Side-chain preferences of a minibinder against a Micromonospora cupin

A tryptophan near the end of the target chain marks one edge of the binding site on this cupin type-2 domain-containing protein from Micromonospora. Beside it lies a largely nonpolar strand surface bordered by charged residues, which a 91-residue minibinder meets mainly with strands of its own. All structures and effects described here are model predictions, untested by experiment.

Target sequence: MHRALLPFPSAAPAPFEVARWSVAPKTSNDLDVHRSREVWIIVSGSGTLTWGANQTAVLRAGDIAAFESKVPHQIHNDGPDPLLAISLYWLQEGD

Starting binder sequence: MKYKVKEVRVGDVLIAVFDQVIIGGDRYIPVVSRKGRKVYALVIREDKRGRVKIVLSILVETDEPDEVVLEKGAEIFEAYLEYAEREYRRQ

Predicted starting complex, target first:
């Protein structure tokens, strides 16, 4: 997985971080578990998301996924093209 | 104004993702994020090489309901995308 933070064009940052990341064909990112809450926006490509206990879903360009605090999540790119995604993530009080 | 949006709510945050628009091969992804009174309108651009940047970021503080916030977001995004299309045509 390749991941980079996106800088905001202004000096006044939002209360969340924005990152772009990618998963190469036929690979998975690491299983991720963290206190921050997170939303994924799939920009291009596709993948099979596994989250929570045993939940799975196929995500494609234009799809979004949302994870509450400490919900495990991982995506596998079974396709021929890179999976490109944007994350918005933040810590909420009590996380 | 008509718009299509996918909404998710995580904790006390609303994330609304509008339909992507292609201009000159570049992909534009408009997003509204809201926590309480703070509303962020973002446009994210992916170019033909897969490079991604935030090309618009606007903070608004408002008590207006989510529906009104999304309608105003759609208006902002329409104006920005018209601007982006004009800039592409000038190349």
């Amino acid at each position: 997985m390749h991941r980079a933070l996106l800088p905001f064009p202004s000096a006044a940052p939002a209360p969340f971080e924005v990152a772009r990341w990618s998963v190469a064909p036929k690979t998975s990112n690491d299983l991720d578990v963290h206190r921050s809450r997170e939303v994924w926006i799939i920009v291009s490509g596709s993948g099979t998301l596994t989250w929570g206990a045993n939940q799975t879903a196929v995500l494609r360009a234009g799809d979004i996924a949302a994870f509450e605090s400490k919900v495990p999540h991982q995506i596998h790119n079974d396709g021929p093209d890179p999976l490109l995604a944007i994350s918005l993530y933040w810590l909420q009080e009590g996380d | 104004m008509k718009y299509k949006v996918k909404e998710v709510r995580v904790g006390d945050v609303l994330i609304a993702v509008f339909d992507q628009v292609i201009i000159g091969g570049d992909r534009y992804i408009p997003v509204v994020s809201r926590k309480g009174r703070k509303v962020y309108a973002l446009v994210i651009r992916e170019d033909k090489r897969g490079r991604v940047k935030i090309v618009l970021s606007i903070l608004v503080e408002t008590d207006e309901p989510d529906e009104v916030v999304l309608e105003k977001g759609a208006e902002i995004f329409e104006a920005y995308l018209e601007y982006a299309e004009r800039e592409y045509r000038r190349q």

Initially, binder V10 and V13 lie against that tryptophan, target W90. Binder V8, I15 and V17 cover target V39, I41 and I64, while binder K6 pairs with target D63. Further along, binder strands 4 to 6 reach target F16, R20 and a proline-rich loop. Each design is made from, and compared with, the best one so far, called the template. All substitutions are in the binder.

(1) I15W is predicted to be beneficial. On strand 2, the isoleucine touches only target V39, whereas the indole also reaches target F16, L88 and W90. Wider nonpolar coverage may help in this setting, although the binder also shifts and loses hydrogen bonds to target G62 and Q92, so the cause need not be local. This design becomes the template.

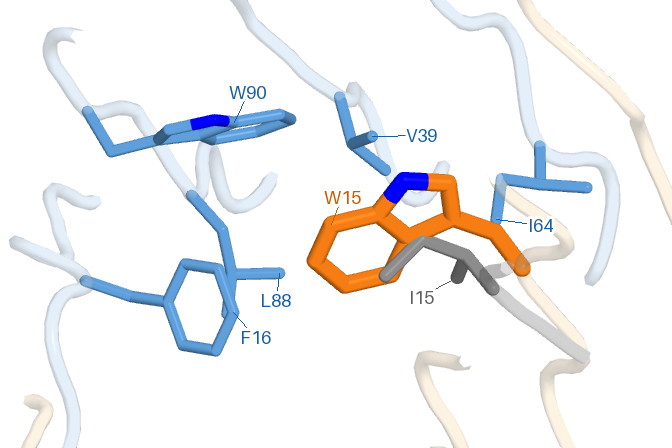
I15W, with the old side chain in gray, the new one in orange, and target F16, V39, L88 and W90 in blue. In every panel, a dashed line is a polar contact in that particular model; the text counts only contacts that most of the models share.

(2) With L42V, computed binding goes up. Both side chains rest on target F16 from strand 5, but elsewhere binder K6 and G11 gain hydrogen bonds to target G62 and E68, respectively. The shorter residue may let the sheet settle more favorably, despite some lost packing by binder Y40 and I44. The substitution is carried forward.

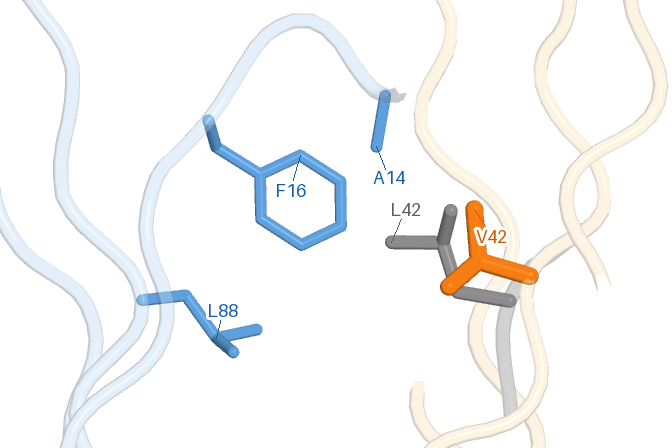
L42V beside target A14, F16 and L88.

(3) Combining V17T, V31Y and E46D gives a far poorer predicted binder. Binder T17 gains a hydrogen bond to the backbone of target G62 but brings a hydroxyl against nonpolar target I41 and I64. Binder Y31 also reaches target I41, while D46 keeps the salt bridge to target R20. Polarity or crowding in this patch could be responsible, and the template stands.

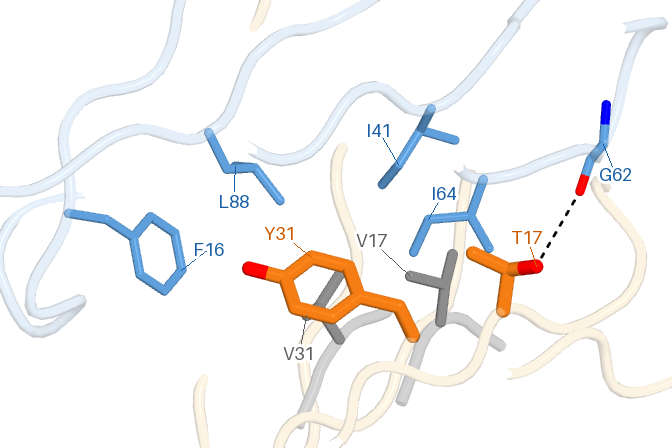
V17T and V31Y among target F16, I41, G62, I64 and L88.

(4) E7M, V10Y and G50W together send computed binding sharply down. Binder V10 sits among target R37, A66, E68 and W90; the tyrosine gives up target R37 and W90 and meets F67, suggesting a poor fit for a large ring. Binder M7 stays peripheral and W50 leans on target R20. No single cause is isolated, and none of the three is kept.

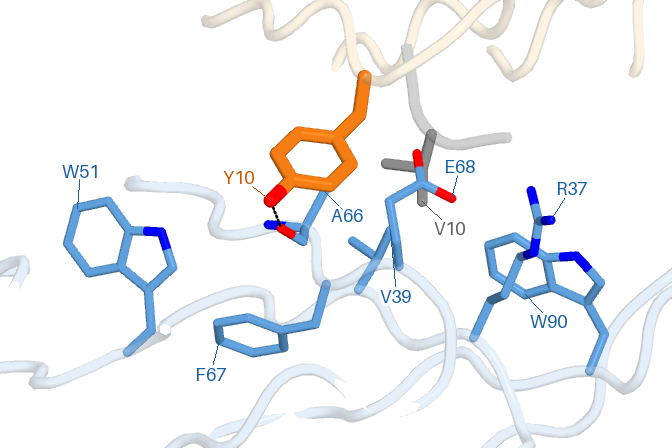
V10Y with target R37, A66, F67, E68 and W90.

(5) The set K35R, G50E and K53E is predicted to be neutral. Binder E50 forms a salt bridge with target R20 that glycine cannot make, R35 only grazes target W90 and Q92, and position 53 has no lasting contact. The added ion pair brings no evident net gain, so the template is unchanged.

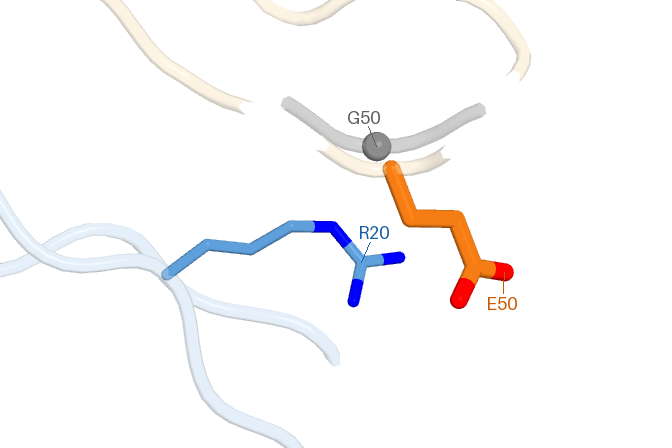
G50E next to target R20.

(6) D12L, V13A and V17M are jointly predicted to be strongly deleterious. Binder position 12 loses its backbone hydrogen bond to target Q92, and A13 no longer reaches target W90. The longer M17 keeps its hold on target I41 and I64 and adds G62. Loosening at the tryptophan edge is plausible, but the methionine may also contribute. The design is set aside.

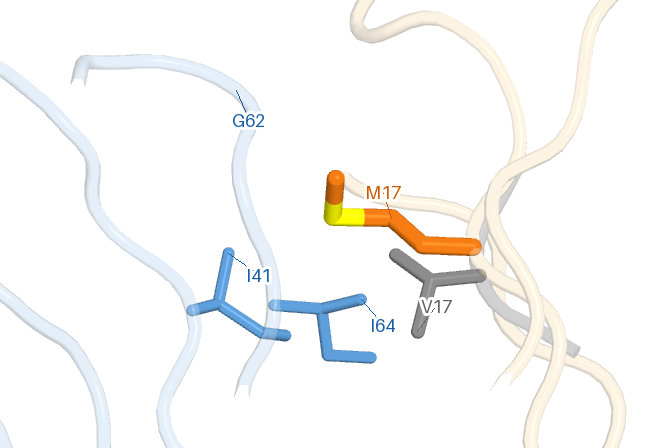
V17M against target I41, G62 and I64.

(7) Computed binding falls steeply with V10L, I58E and L59A, which are not retained. Binder L10 keeps target W90 but, like the tyrosine, trades target R37 for F67, again hinting at limited room. Binder positions 58 and 59 have little or no target contact here, although replacing two large nonpolar residues could disturb strand 6.

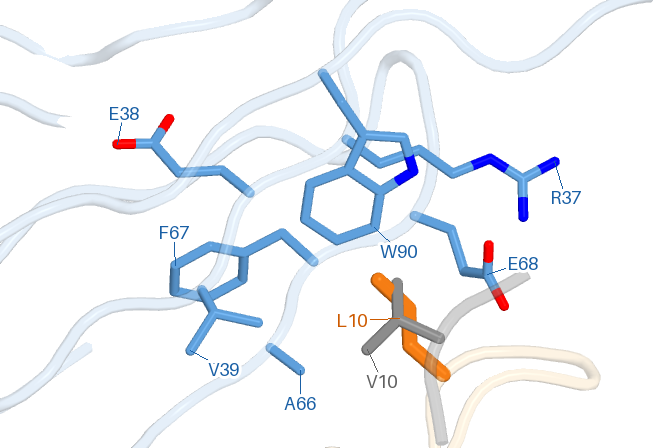
V10L amid target R37, A66, F67, E68 and W90.

(8) V13T, K35E and Y83I leave computed binding about level, and the template stays. Binder T13 only brushes target W90, E35 has no stable partner, and helix position 83 moves from target P7 to F8. Close packing at binder position 13 thus seems dispensable, at least when a side chain of valine's shape remains.

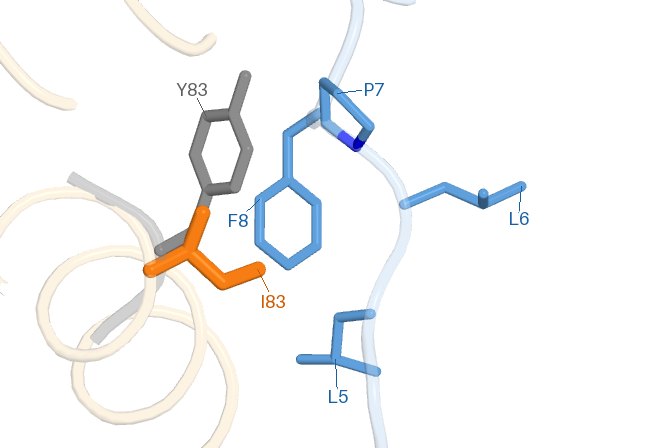
Y83I near target L5, L6, P7 and F8.

(9) K35R alone is predicted to be neutral and is not adopted. The lysine skims target E93, and the arginine skims target W90 and Q92. Exchanging one flexible cation for another at the rim apparently matters little.

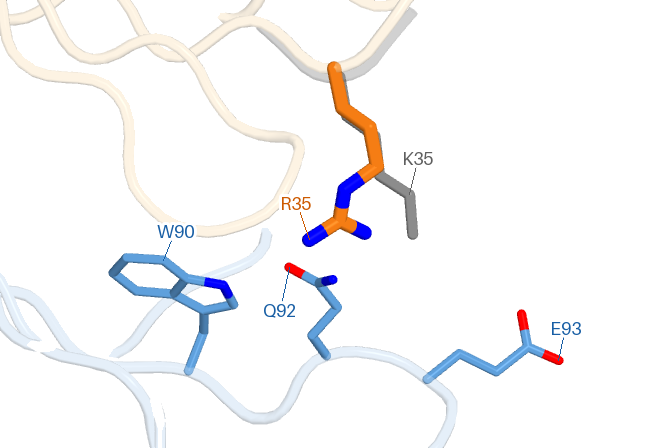
K35R with target W90, Q92 and E93.

(10) G50E by itself makes no appreciable difference to computed binding. The salt bridge to target R20 appears again, while binder V52 loses contact with target I86. That loss, or the cost of drawing charges out of water, may offset the new pair. The template remains as it is.

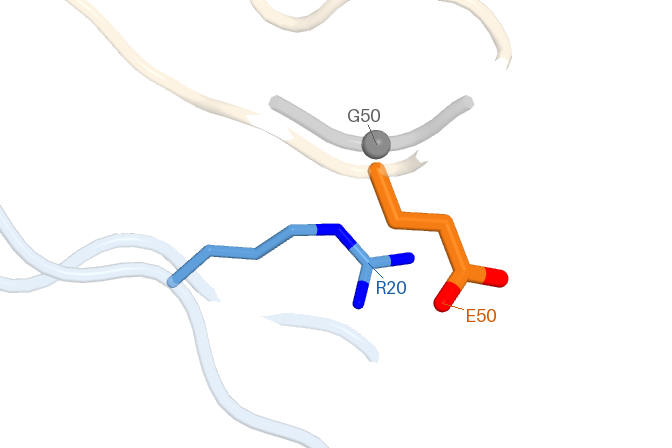
G50E and target R20.

(11) K6L, E46F and Y83F yield a poorer predicted binder and are dropped. Binder L6 still touches target I64 but cannot reproduce the lysine's salt bridge to target D63 or its hydrogen bond to the G62 backbone. Binder F46 exchanges a salt bridge with target R20 for added packing on target V43 and L84, and F83 stays on target P7. The lost polar interactions are a likely cause, though their shares cannot be separated.

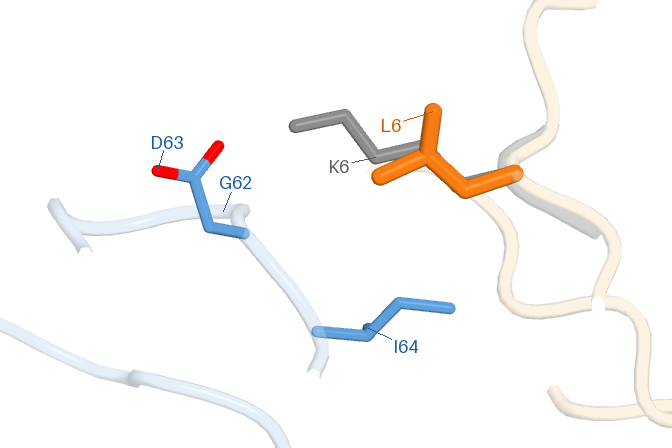
K6L beside target G62, D63 and I64.

(12) Computed binding holds steady with K53E, which is not carried forward. Neither side chain engages the target consistently, which probably explains why this strand 6 position tolerates a charge reversal.

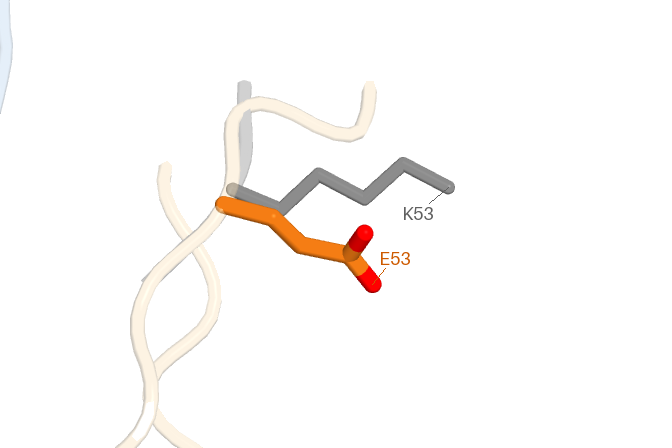
K53E, with no target residue near enough to be drawn.

(13) W15I, K35R and G50E produce a better predicted binder, which becomes the template. The restored I15 keeps target V39 and W90 but releases F16 and L88, while binder V31 and I54 gain contact with target F16. Binder R35 now rests on target Q92, and E50 pairs with target R20. The earlier neutrality of K35R and G50E points toward the reversion, but no design isolates it. Since tryptophan is favored in the first design, where binder position 42 is still leucine, the preferred size at position 15 appears to depend on the rest of the binder.

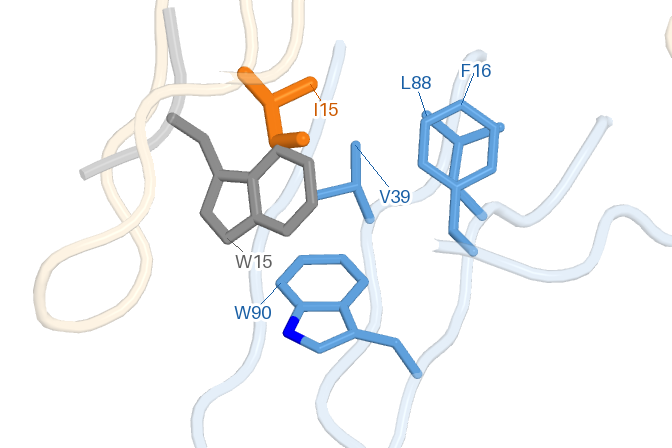
W15I among target F16, V39, L88 and W90.

(14) V10E, V17I and E50L are predicted to be highly deleterious in combination. Binder E10 gains a salt bridge to target R37 but lies close to the like charge of target E68. Binder I17 keeps the valine's partners, L50 forfeits the ion pair with target R20, and K6 loses its own with target D63. Repulsion at position 10 is a reasonable but unproven explanation. The template is retained.

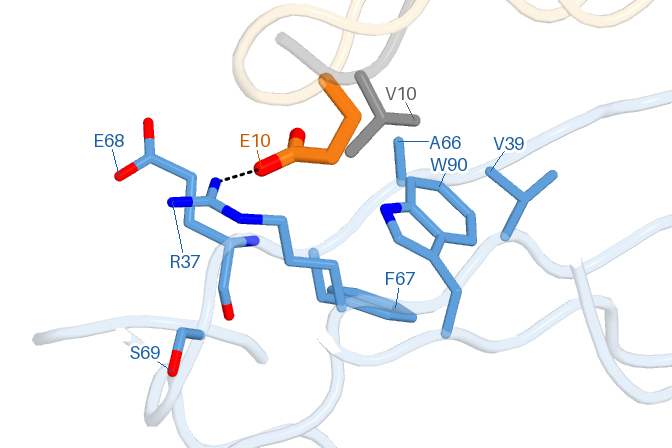
V10E with target R37, A66, E68 and W90.

(15) With R35Q, E50G and L59E, computed binding is essentially unchanged, as is the template. Binder Q35 hydrogen-bonds to target Q92, G50 gives up the salt bridge to target R20, and position 59 loses its backbone pairing with target S10. A new salt bridge from binder D12 to target R37 may compensate, or these peripheral contacts may simply count for little.

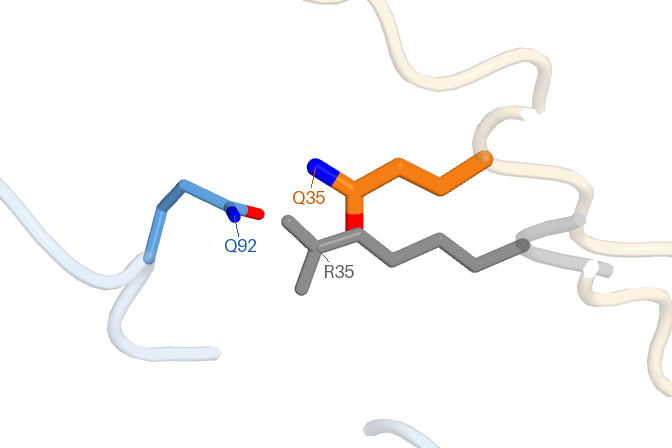
R35Q next to target Q92.

(16) D12R is predicted to be neutral and is not kept. The aspartate's hydrogen bond to target Q92 gives way to a glancing contact, while binder V10 regains target A66. This loop position seems not to require a particular charge.

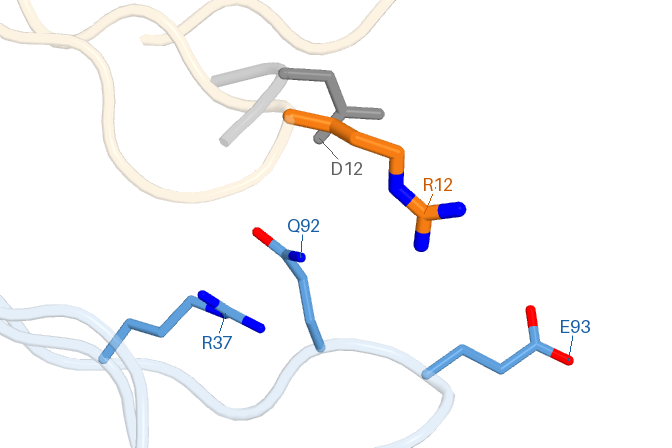
D12R near target R37, Q92 and E93.

(17) V52F alone drives computed binding far down and is discarded. The valine nestles among target V18, A19, R20 and I86, whereas the phenylalanine retains only R20 and I86. Binder I54 and I58 also lose target F16 and P9, respectively, suggesting that the ring is too bulky and displaces strand 6.

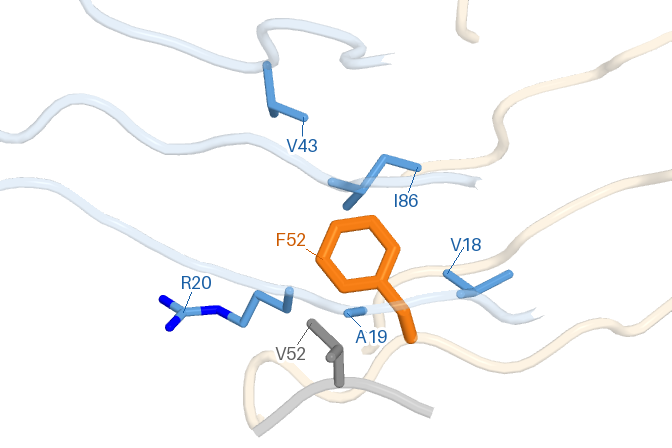
V52F against target V18, A19, R20, V43 and I86.

(18) E64K has a neutral predicted effect, leaving the template in place. This binder loop position makes no persistent target contact with either charge, consistent with its tolerance.

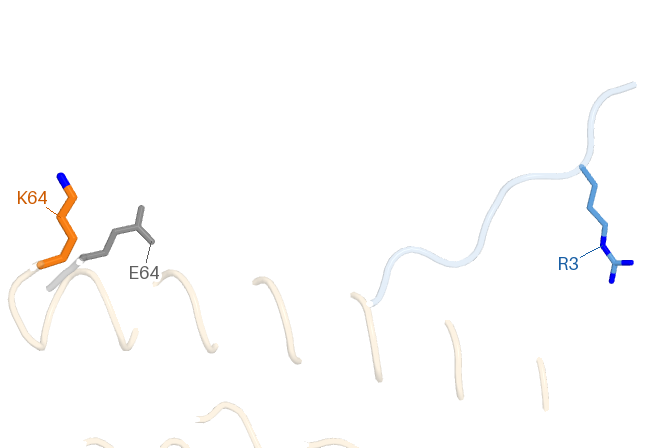
E64K with target R3.

The best design overall is design 13, a far better predicted binder than the start, with a confidently modelled interface. It carries K35R, L42V and G50E, position 15 having returned to isoleucine.

Final binder sequence: MKYKVKEVRVGDVLIAVFDQVIIGGDRYIPVVSRRGRKVYAVVIREDKRERVKIVLSILVETDEPDEVVLEKGAEIFEAYLEYAEREYRRQ

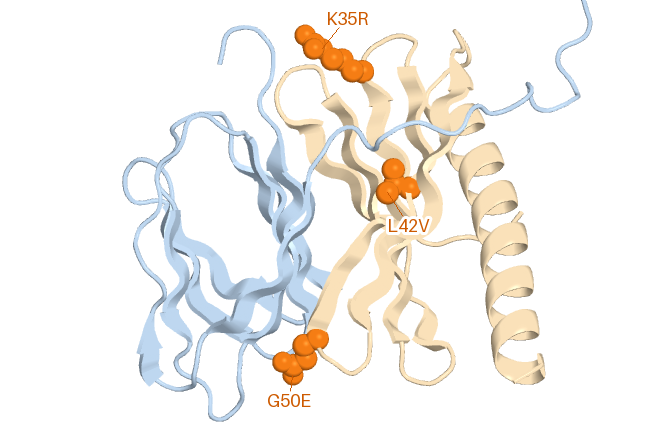
The final complex, with the target in pale blue, the binder in pale orange and the side chains that differ from the start as orange spheres.

The predictions favor a binder that covers this target's nonpolar strands with compact aliphatic side chains. The clearest evidence comes from single substitutions: valine is preferred to leucine at binder position 42, beside target F16, and strongly preferred to phenylalanine at position 52, against target V18 and I86. Valine also appears suited to binder position 10, by target R37 and W90, and to position 17, on target I41 and I64. Every design altering either has much lower computed binding, although each carries other substitutions too. Binder position 15 takes a nonpolar residue over target V39, with its best size depending on context.

Around this core, the predictions support keeping binder K6 opposite target D63 and E46 opposite target R20, though the two salt bridges are substituted away only together. Binder positions 12, 35, 50, 53 and 64 tolerate changes of charge, and an extra salt bridge at the rim offers no predicted gain by itself. The changes to avoid are aromatic bulk at binder position 52 and, less certainly, larger or acidic residues at position 10, polar or larger residues at position 17, and the joint loss of charge at positions 6 and 46.